The target is an acylphosphatase from unclassified Elusimicrobiota.

Target sequence: MRLSFRISGRVQGVGYRWFVKEAAAKHAVAGWVRNALDGAVEGEAQGGVPALDSFLKEIKSGHPWAEVQEAETQEMLDSQTAEKDFHIKPTA

Starting nanobody, numbered sequentially along the chain: DVQLQASGGGSVQAGGSLRLSCVASQNIESFYSTGWYRQVPGSQRERVALINNVRIRYAGSVEGRFTISRDNAKNSIYLQMNNLKPEDSAVYYCRADRLFNYWGQGTQVTVSS

A model of the two together, with the target as the first chain:
Amino acid sequence: MRLSFRISGRVQGVGYRWFVKEAAAKHAVAGWVRNALDGAVEGEAQGGVPALDSFLKEIKSGHPWAEVQEAETQEMLDSQTAEKDFHIKPTA
Amino acid sequence: DVQLQASGGGSVQAGGSLRLSCVASQNIESFYSTGWYRQVPGSQRERVALINNVRIRYAGSVEGRFTISRDNAKNSIYLQMNNLKPEDSAVYYCRADRLFNYWGQGTQVTVSS
């Protein structure tokens, strides 16, 4: 399964993307994360449903300095991307 | 799969109180977060209150007047609304987040001056 996610709140400038990358490695989730120009953090995550569930739970509530206000997720149908790991991408 | 049923809306005079309830079809402890949103026609939904295992948050416009809570035994999320103002008039929606985001049907709150 592959998901797109978008995290809003005080989530930039606090090491949140590194936290997301570490959570992805911990739960064996592949994909990417980046800062969005509007102040959100966004990305895509791929893995088994239990792995994605644990990953999303951690990134929504586990960071000591980030203030996650809202998280939006959508299933990505027909995705052909298959990263081997999880990367931080440049701000767009 | 996940169903949320919101209730408790109605009409009140300014300064009055209402209590909204939202019953989930599944164990609410399984959600990462739960909350209440409101929408006035022609505007986007705005978050009013959120509760998760780490913290409770409120929109600035309702802080000190509204209280979110959960009752895990009843699979219910509540919004106690005190000192209501005409600008609080809206359709209120409950929301629960896990792998996906789930919305309840709205309940109308109307506050008369």

All structures and binding outcomes here are computed predictions, not measurements.

## Trial 1: Arg57His

Problem: In CDR2, the binder's Arg57 forms a salt bridge with the target's Glu67. What does Arg57His do?

Solution: Predicted binding is about the same, so the starting design remains the template. Histidine loses the bridge and only grazes the target's Gln69, suggesting that this charge pair is dispensable.

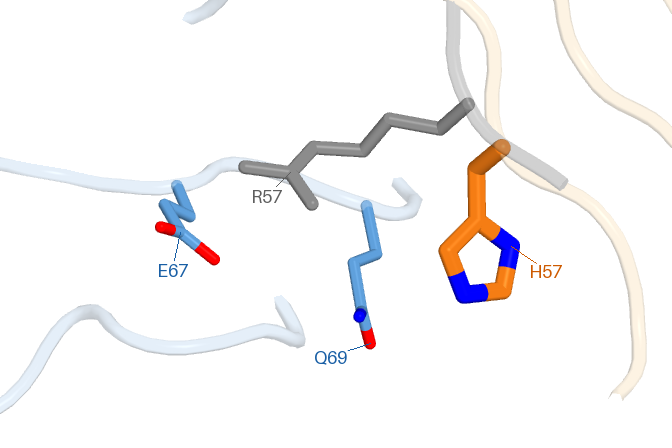
Arg57His near the target's Glu67 and Gln69, with the old side chain gray, the new one orange and target residues blue. These views use one predicted model apiece and draw its polar contacts as dashes; some don't hold up in repeat predictions, and the text doesn't count them.

## Trial 2: Ser33Leu

Problem: Ser33, in the binder's CDR1, just brushes the target's Lys60. How does Ser33Leu fare?

Solution: It ranks lower and is dropped. No reliable bound arrangement emerges, but a bulky, nonpolar group may sit poorly beside the charged lysine.

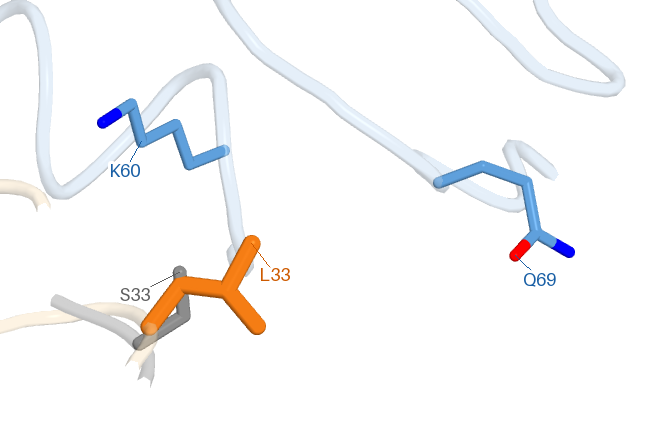
Ser33Leu with the target's Lys60 and Gln69.

## Trial 3: Asn101Gly

Problem: The binder's Asn101, in CDR3, hydrogen-bonds to the target's backbone at Ala71 and Thr73. What follows from Asn101Gly?

Solution: Predicted binding is weaker, and asparagine stays. The complex is uncertain; removing the side chain probably costs hydrogen bonds to this strand and loosens the loop.

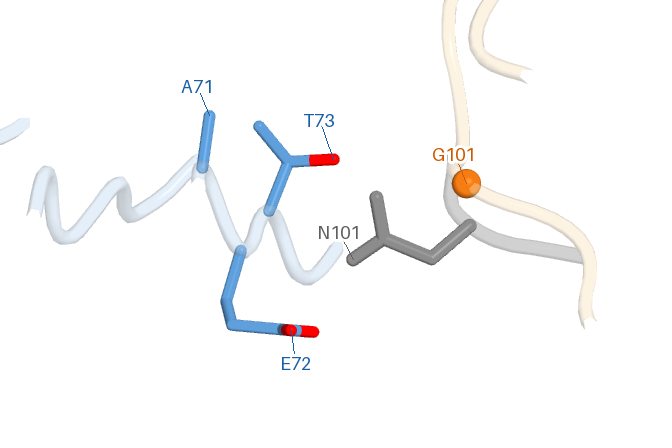
Asn101Gly beside the target's Ala71, Glu72 and Thr73.

## Trial 4: Ser33Glu

Problem: Ser33Glu puts a negative charge where the binder's serine grazes the target's Lys60. Does the ranking move?

Solution: Hardly, and the template stands. Glutamate forms a salt bridge with Lys60, which may be why it is tolerated where leucine is not. Meanwhile the binder's Arg57 loses its bridge to the target's Glu67.

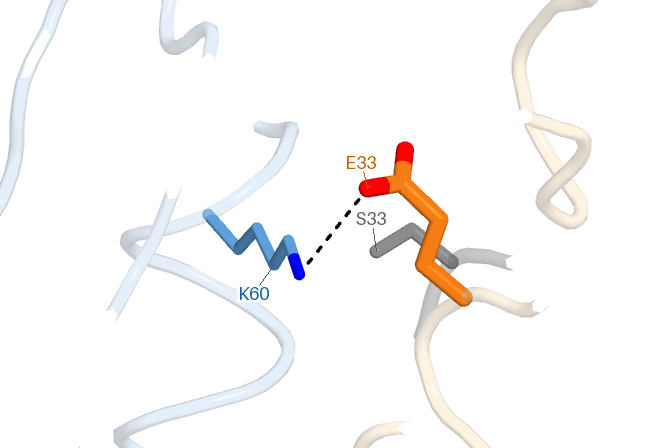
Ser33Glu next to the target's Lys60.

## Trial 5: Leu50Val

Problem: The binder's Leu50, in CDR2, makes only glancing contact with the target's Gln69. What about Leu50Val?

Solution: Predicted binding is essentially unchanged, and leucine stays. The shorter valine has no consistent target contact, so the original touch probably contributes little.

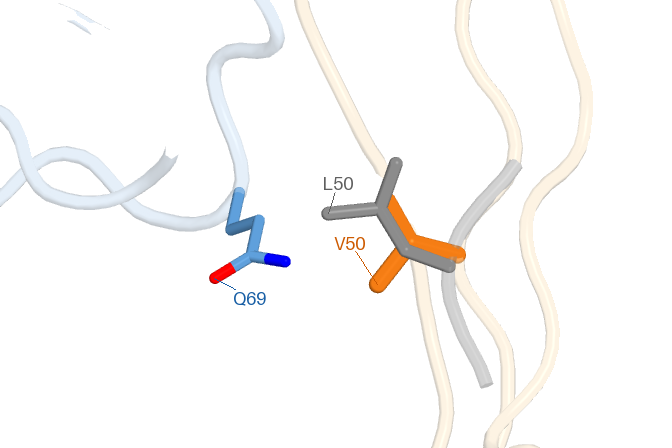
Leu50Val near the target's Gln69.

## Trial 6: Tyr32His

Problem: In CDR1, the binder's Tyr32 lies against the target's helix at Asp53, Leu56, Lys57 and Lys60, hydrogen-bonding to Asp53's side chain and backbone. How does Tyr32His compare?

Solution: It is a better predicted binder and becomes the template. Histidine keeps those contacts and adds a hydrogen bond to Lys60. Its ring can both donate and accept hydrogen bonds, which likely suits a spot between an acid and a base.

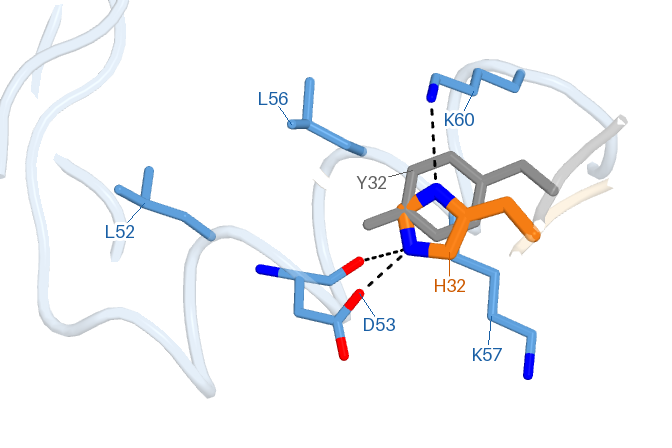
Tyr32His among the target's Leu52, Asp53, Leu56, Lys57 and Lys60.

## Trial 7: Leu99Gln

Problem: The binder's Leu99, in CDR3, nestles against the target's Val49, Leu52 and Asp53, with a backbone hydrogen bond to Thr73. What happens with Leu99Gln?

Solution: Predicted binding is much weaker, so leucine is retained. The binder has no dependable placement, plausibly because a polar amide is a poor match for this largely hydrophobic patch.

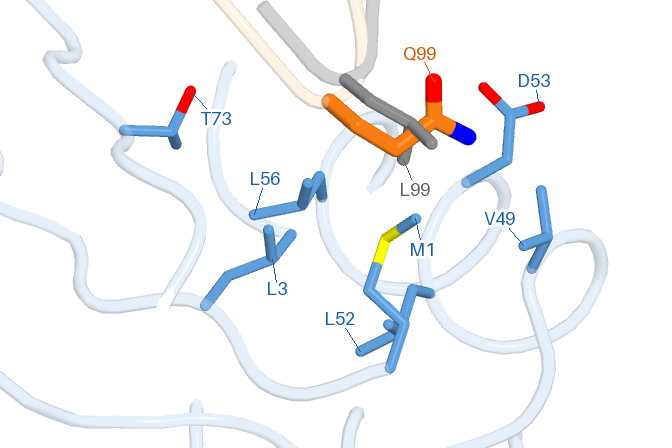
Leu99Gln with the target's Met1, Leu3, Val49, Leu52, Asp53, Leu56 and Thr73.

## Trial 8: Phe100Leu

Problem: Next along CDR3, Phe100 rests on the target's Leu3, Thr73, Gln74 and Glu75. Where does Phe100Leu rank?

Solution: Higher, and the edit joins the template. Leucine touches only Gln74 and Glu75, but the binder's Leu99 now reaches the target's Met1. The smaller side chain may let the loop settle more comfortably.

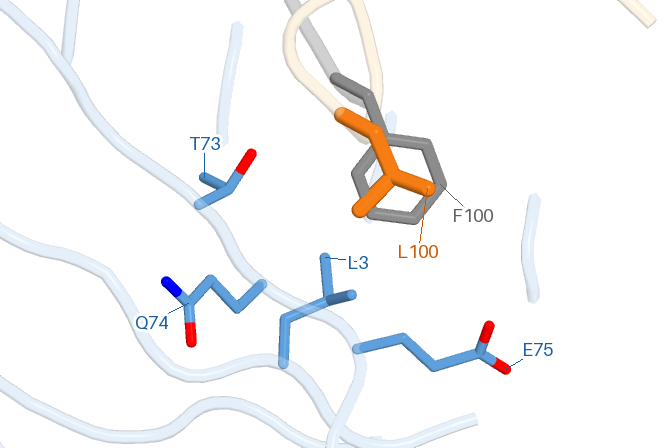
Phe100Leu against the target's Leu3, Thr73, Gln74 and Glu75.

## Trial 9: Asn53Leu

Problem: The binder's Asn53, in CDR2, skims the target's Lys57. What is the effect of Asn53Leu?

Solution: Predicted binding is stronger, and the edit is carried forward. Leucine lies against the target's Lys57 and Ser61, probably exploiting the nonpolar stem of the lysine. The gain comes although the binder's His32 loses its hydrogen bond to the backbone of the target's Asp53.

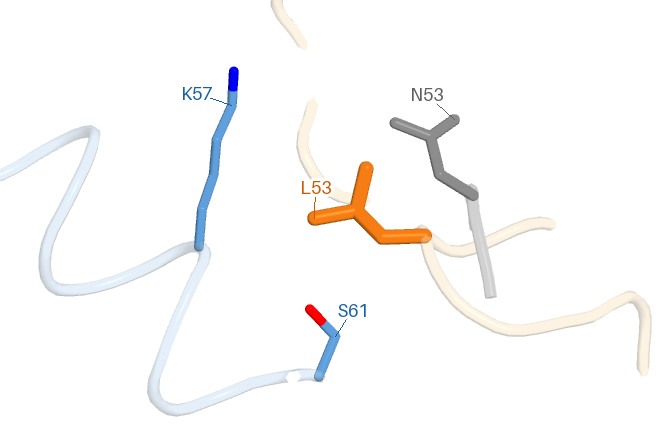
Asn53Leu beside the target's Lys57 and Ser61.

## Trial 10: Arg98Lys

Problem: In CDR3, the binder's Arg98 forms a salt bridge with the target's Asp53 and a backbone hydrogen bond to Lys60. Does Arg98Lys matter?

Solution: The two designs rank about level, so arginine stays. Lysine keeps the backbone bond but loses the bridge, which apparently adds little.

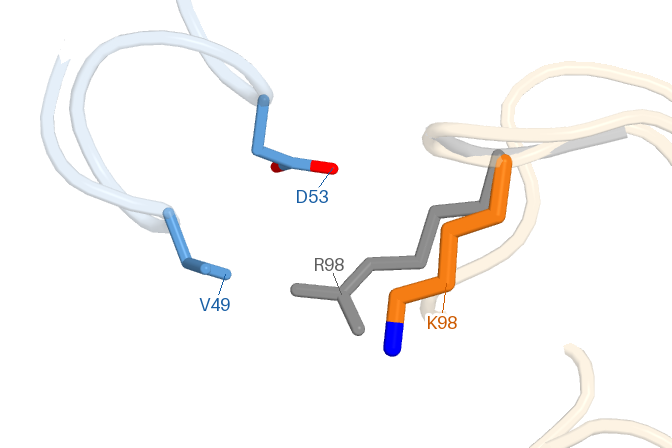
Arg98Lys with the target's Val49 and Asp53.

## Trial 11: Asp97Ile

Problem: In the template, CDR3's Asp97 only lightly touches the target's Lys60 and Ala71. How does Asp97Ile do?

Solution: It is a far poorer predicted binder and is discarded. The modelled complex is unreliable, and such faint contacts do not explain the loss. Aspartate may support the loop's shape or balance the charge of Lys60, with which it pairs in the starting design.

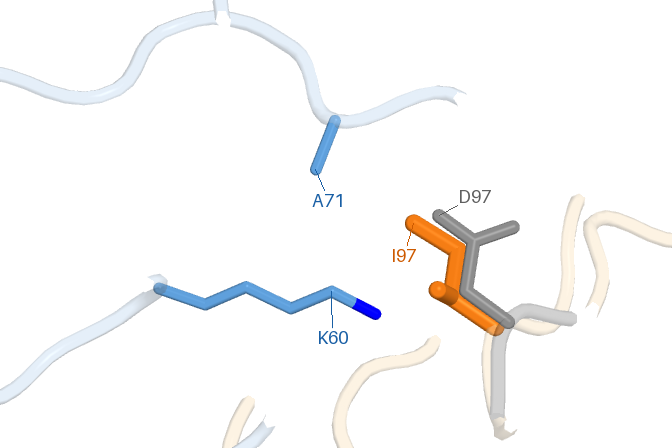
Asp97Ile near the target's Lys60 and Ala71.

## Trial 12: His32Phe

Problem: The binder's His32 hydrogen-bonds to the target's Asp53 and Lys60 and also lies against Leu56 and Lys57. What does His32Phe bring?

Solution: Much weaker predicted binding, so histidine stays. No convincing complex forms. Phenylalanine offers a ring without the polar groups of histidine or tyrosine, suggesting that hydrogen bonding matters here.

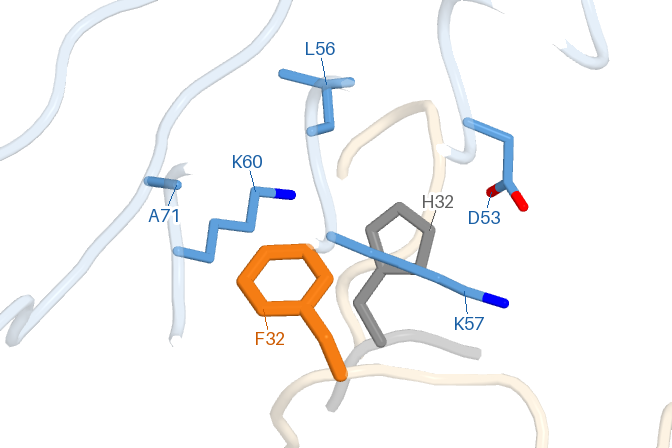
His32Phe with the target's Asp53, Leu56, Lys57, Lys60 and Ala71.

## Trial 13: His32Leu

Problem: His32Leu sets an aliphatic side chain against the same target helix, where histidine bonds to Asp53 and Lys60. What is the result?

Solution: The design ranks far lower and is set aside. Its placement is again uncertain, and leucine, like phenylalanine, presumably leaves those charged groups without a partner.

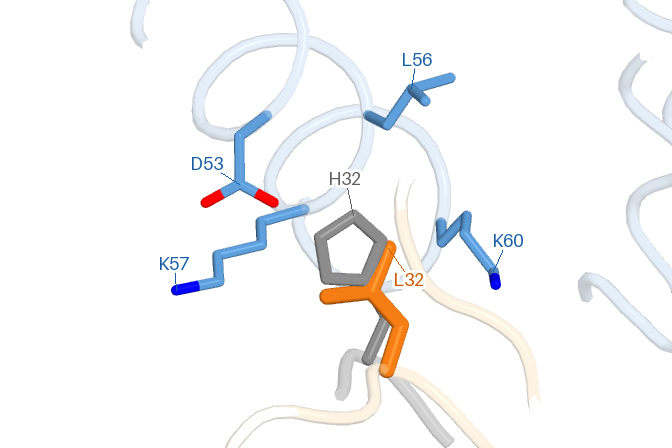
His32Leu facing the target's Asp53, Leu56, Lys57 and Lys60.

## Trial 14: His32Asp

Problem: His32Asp replaces the binder's link between the target's Asp53 and Lys60 with an acid. How does it compare?

Solution: Predicted binding is far weaker, leaving the template as it is. Aspartate forms a salt bridge with Lys60, but sits close to the like-charged Asp53 and no longer touches Leu56 or Lys57. Repulsion and lost packing likely outweigh the bridge.

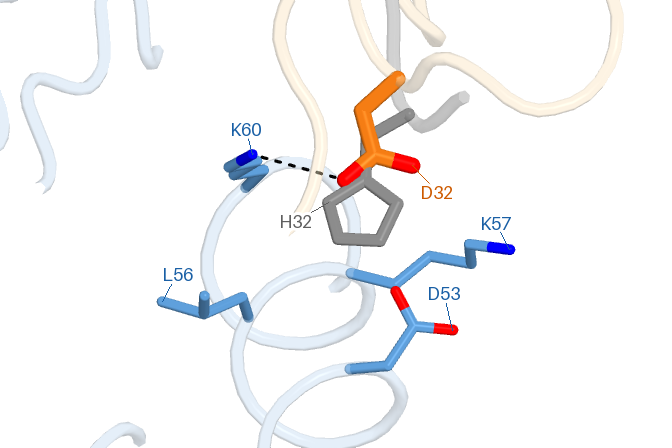
His32Asp among the target's Asp53, Leu56, Lys57 and Lys60.

## Trial 15: Leu100Phe

Problem: The binder's Leu100 rests on the target's Gln74 and Glu75. With Leu53 now in the binder, what does the reversion Leu100Phe do?

Solution: It gives a poorer predicted binder, so leucine remains. Phenylalanine adds contact with the target's Thr73, while the binder's Leu99 loses the target's Met1. This mirrors trial 8 and supports the idea that the ring hinders the loop's fit.

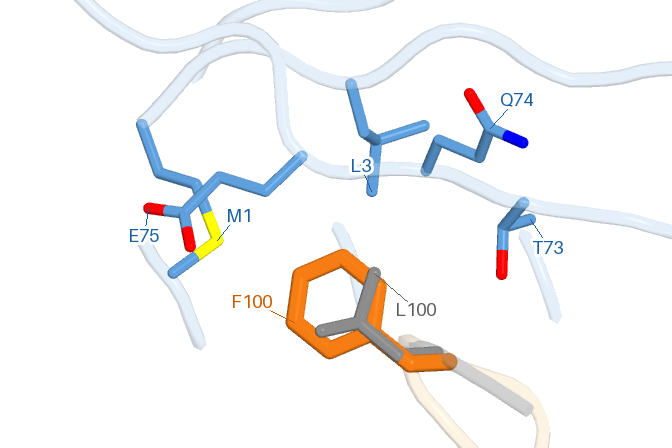
Leu100Phe with the target's Met1, Leu3, Thr73, Gln74 and Glu75.

## Trial 16: Ser30Arg

Problem: Ser30, in the binder's CDR1, has no lasting contact with the target. What changes with Ser30Arg?

Solution: Predicted binding holds steady, and serine stays. Arginine finds no regular partner either, so this position probably lies outside the interface.

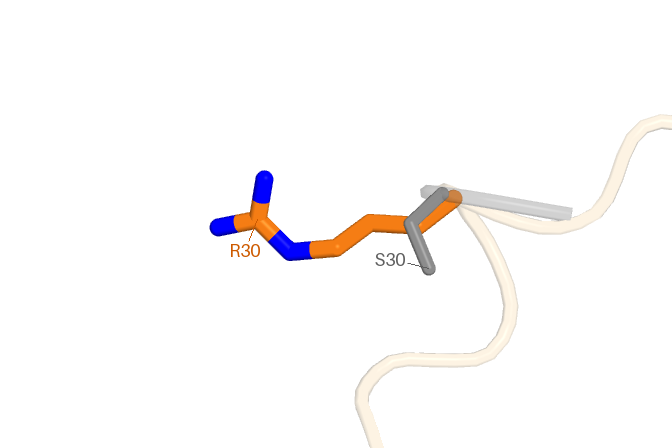
Ser30Arg, with no target residue close enough to be drawn.

## What the predictions favor

The best design carries Tyr32His, Phe100Leu and Asn53Leu. It ranks far higher than the start, with a moderately confident predicted interface.

Final sequence: DVQLQASGGGSVQAGGSLRLSCVASQNIESFHSTGWYRQVPGSQRERVALINLVRIRYAGSVEGRFTISRDNAKNSIYLQMNNLKPEDSAVYYCRADRLLNYWGQGTQVTVSS

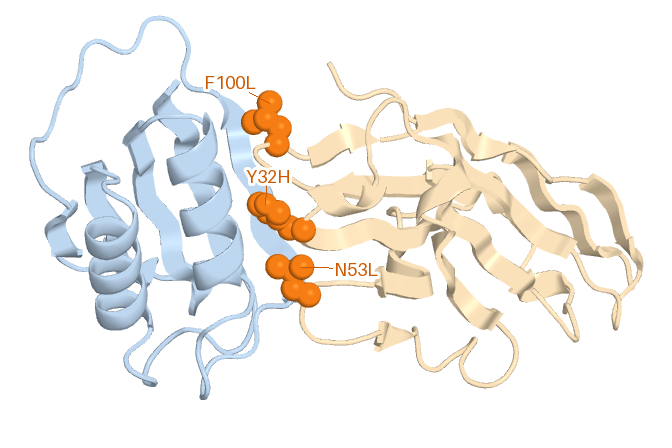
The whole final complex, with the target pale blue, the binder pale orange and side chains that differ from the start as orange spheres.

Against the target's helix, the predictions favor a hydrogen-bonding ring at binder position 32, with histidine best at linking the target's Asp53 and Lys60. Purely nonpolar or acidic replacements are best avoided. Leucine at binder position 53 extends the packing to the target's Lys57 and Ser61.

In CDR3, they favor hydrophobic Leu99 against the target's Met1, Leu3, Val49 and Leu52, and leucine over phenylalanine at position 100. The binder's Asn101 is worth keeping for its bonds to the target's strand, as is Asp97 despite its sparse contacts. Glutamine at 99, glycine at 101, isoleucine at 97 and leucine at 33 all weaken predicted binding.

The binder's Tyr37, Arg47, Arg55 and Arg95 make polar contacts along the target's acidic stretch from Glu67 to Glu72, but their importance is untested. Salt bridges from binder positions 33, 57 and 98 come or go with little predicted effect, so the predictions favor well-matched hydrogen bonds and snug packing over extra charge pairs.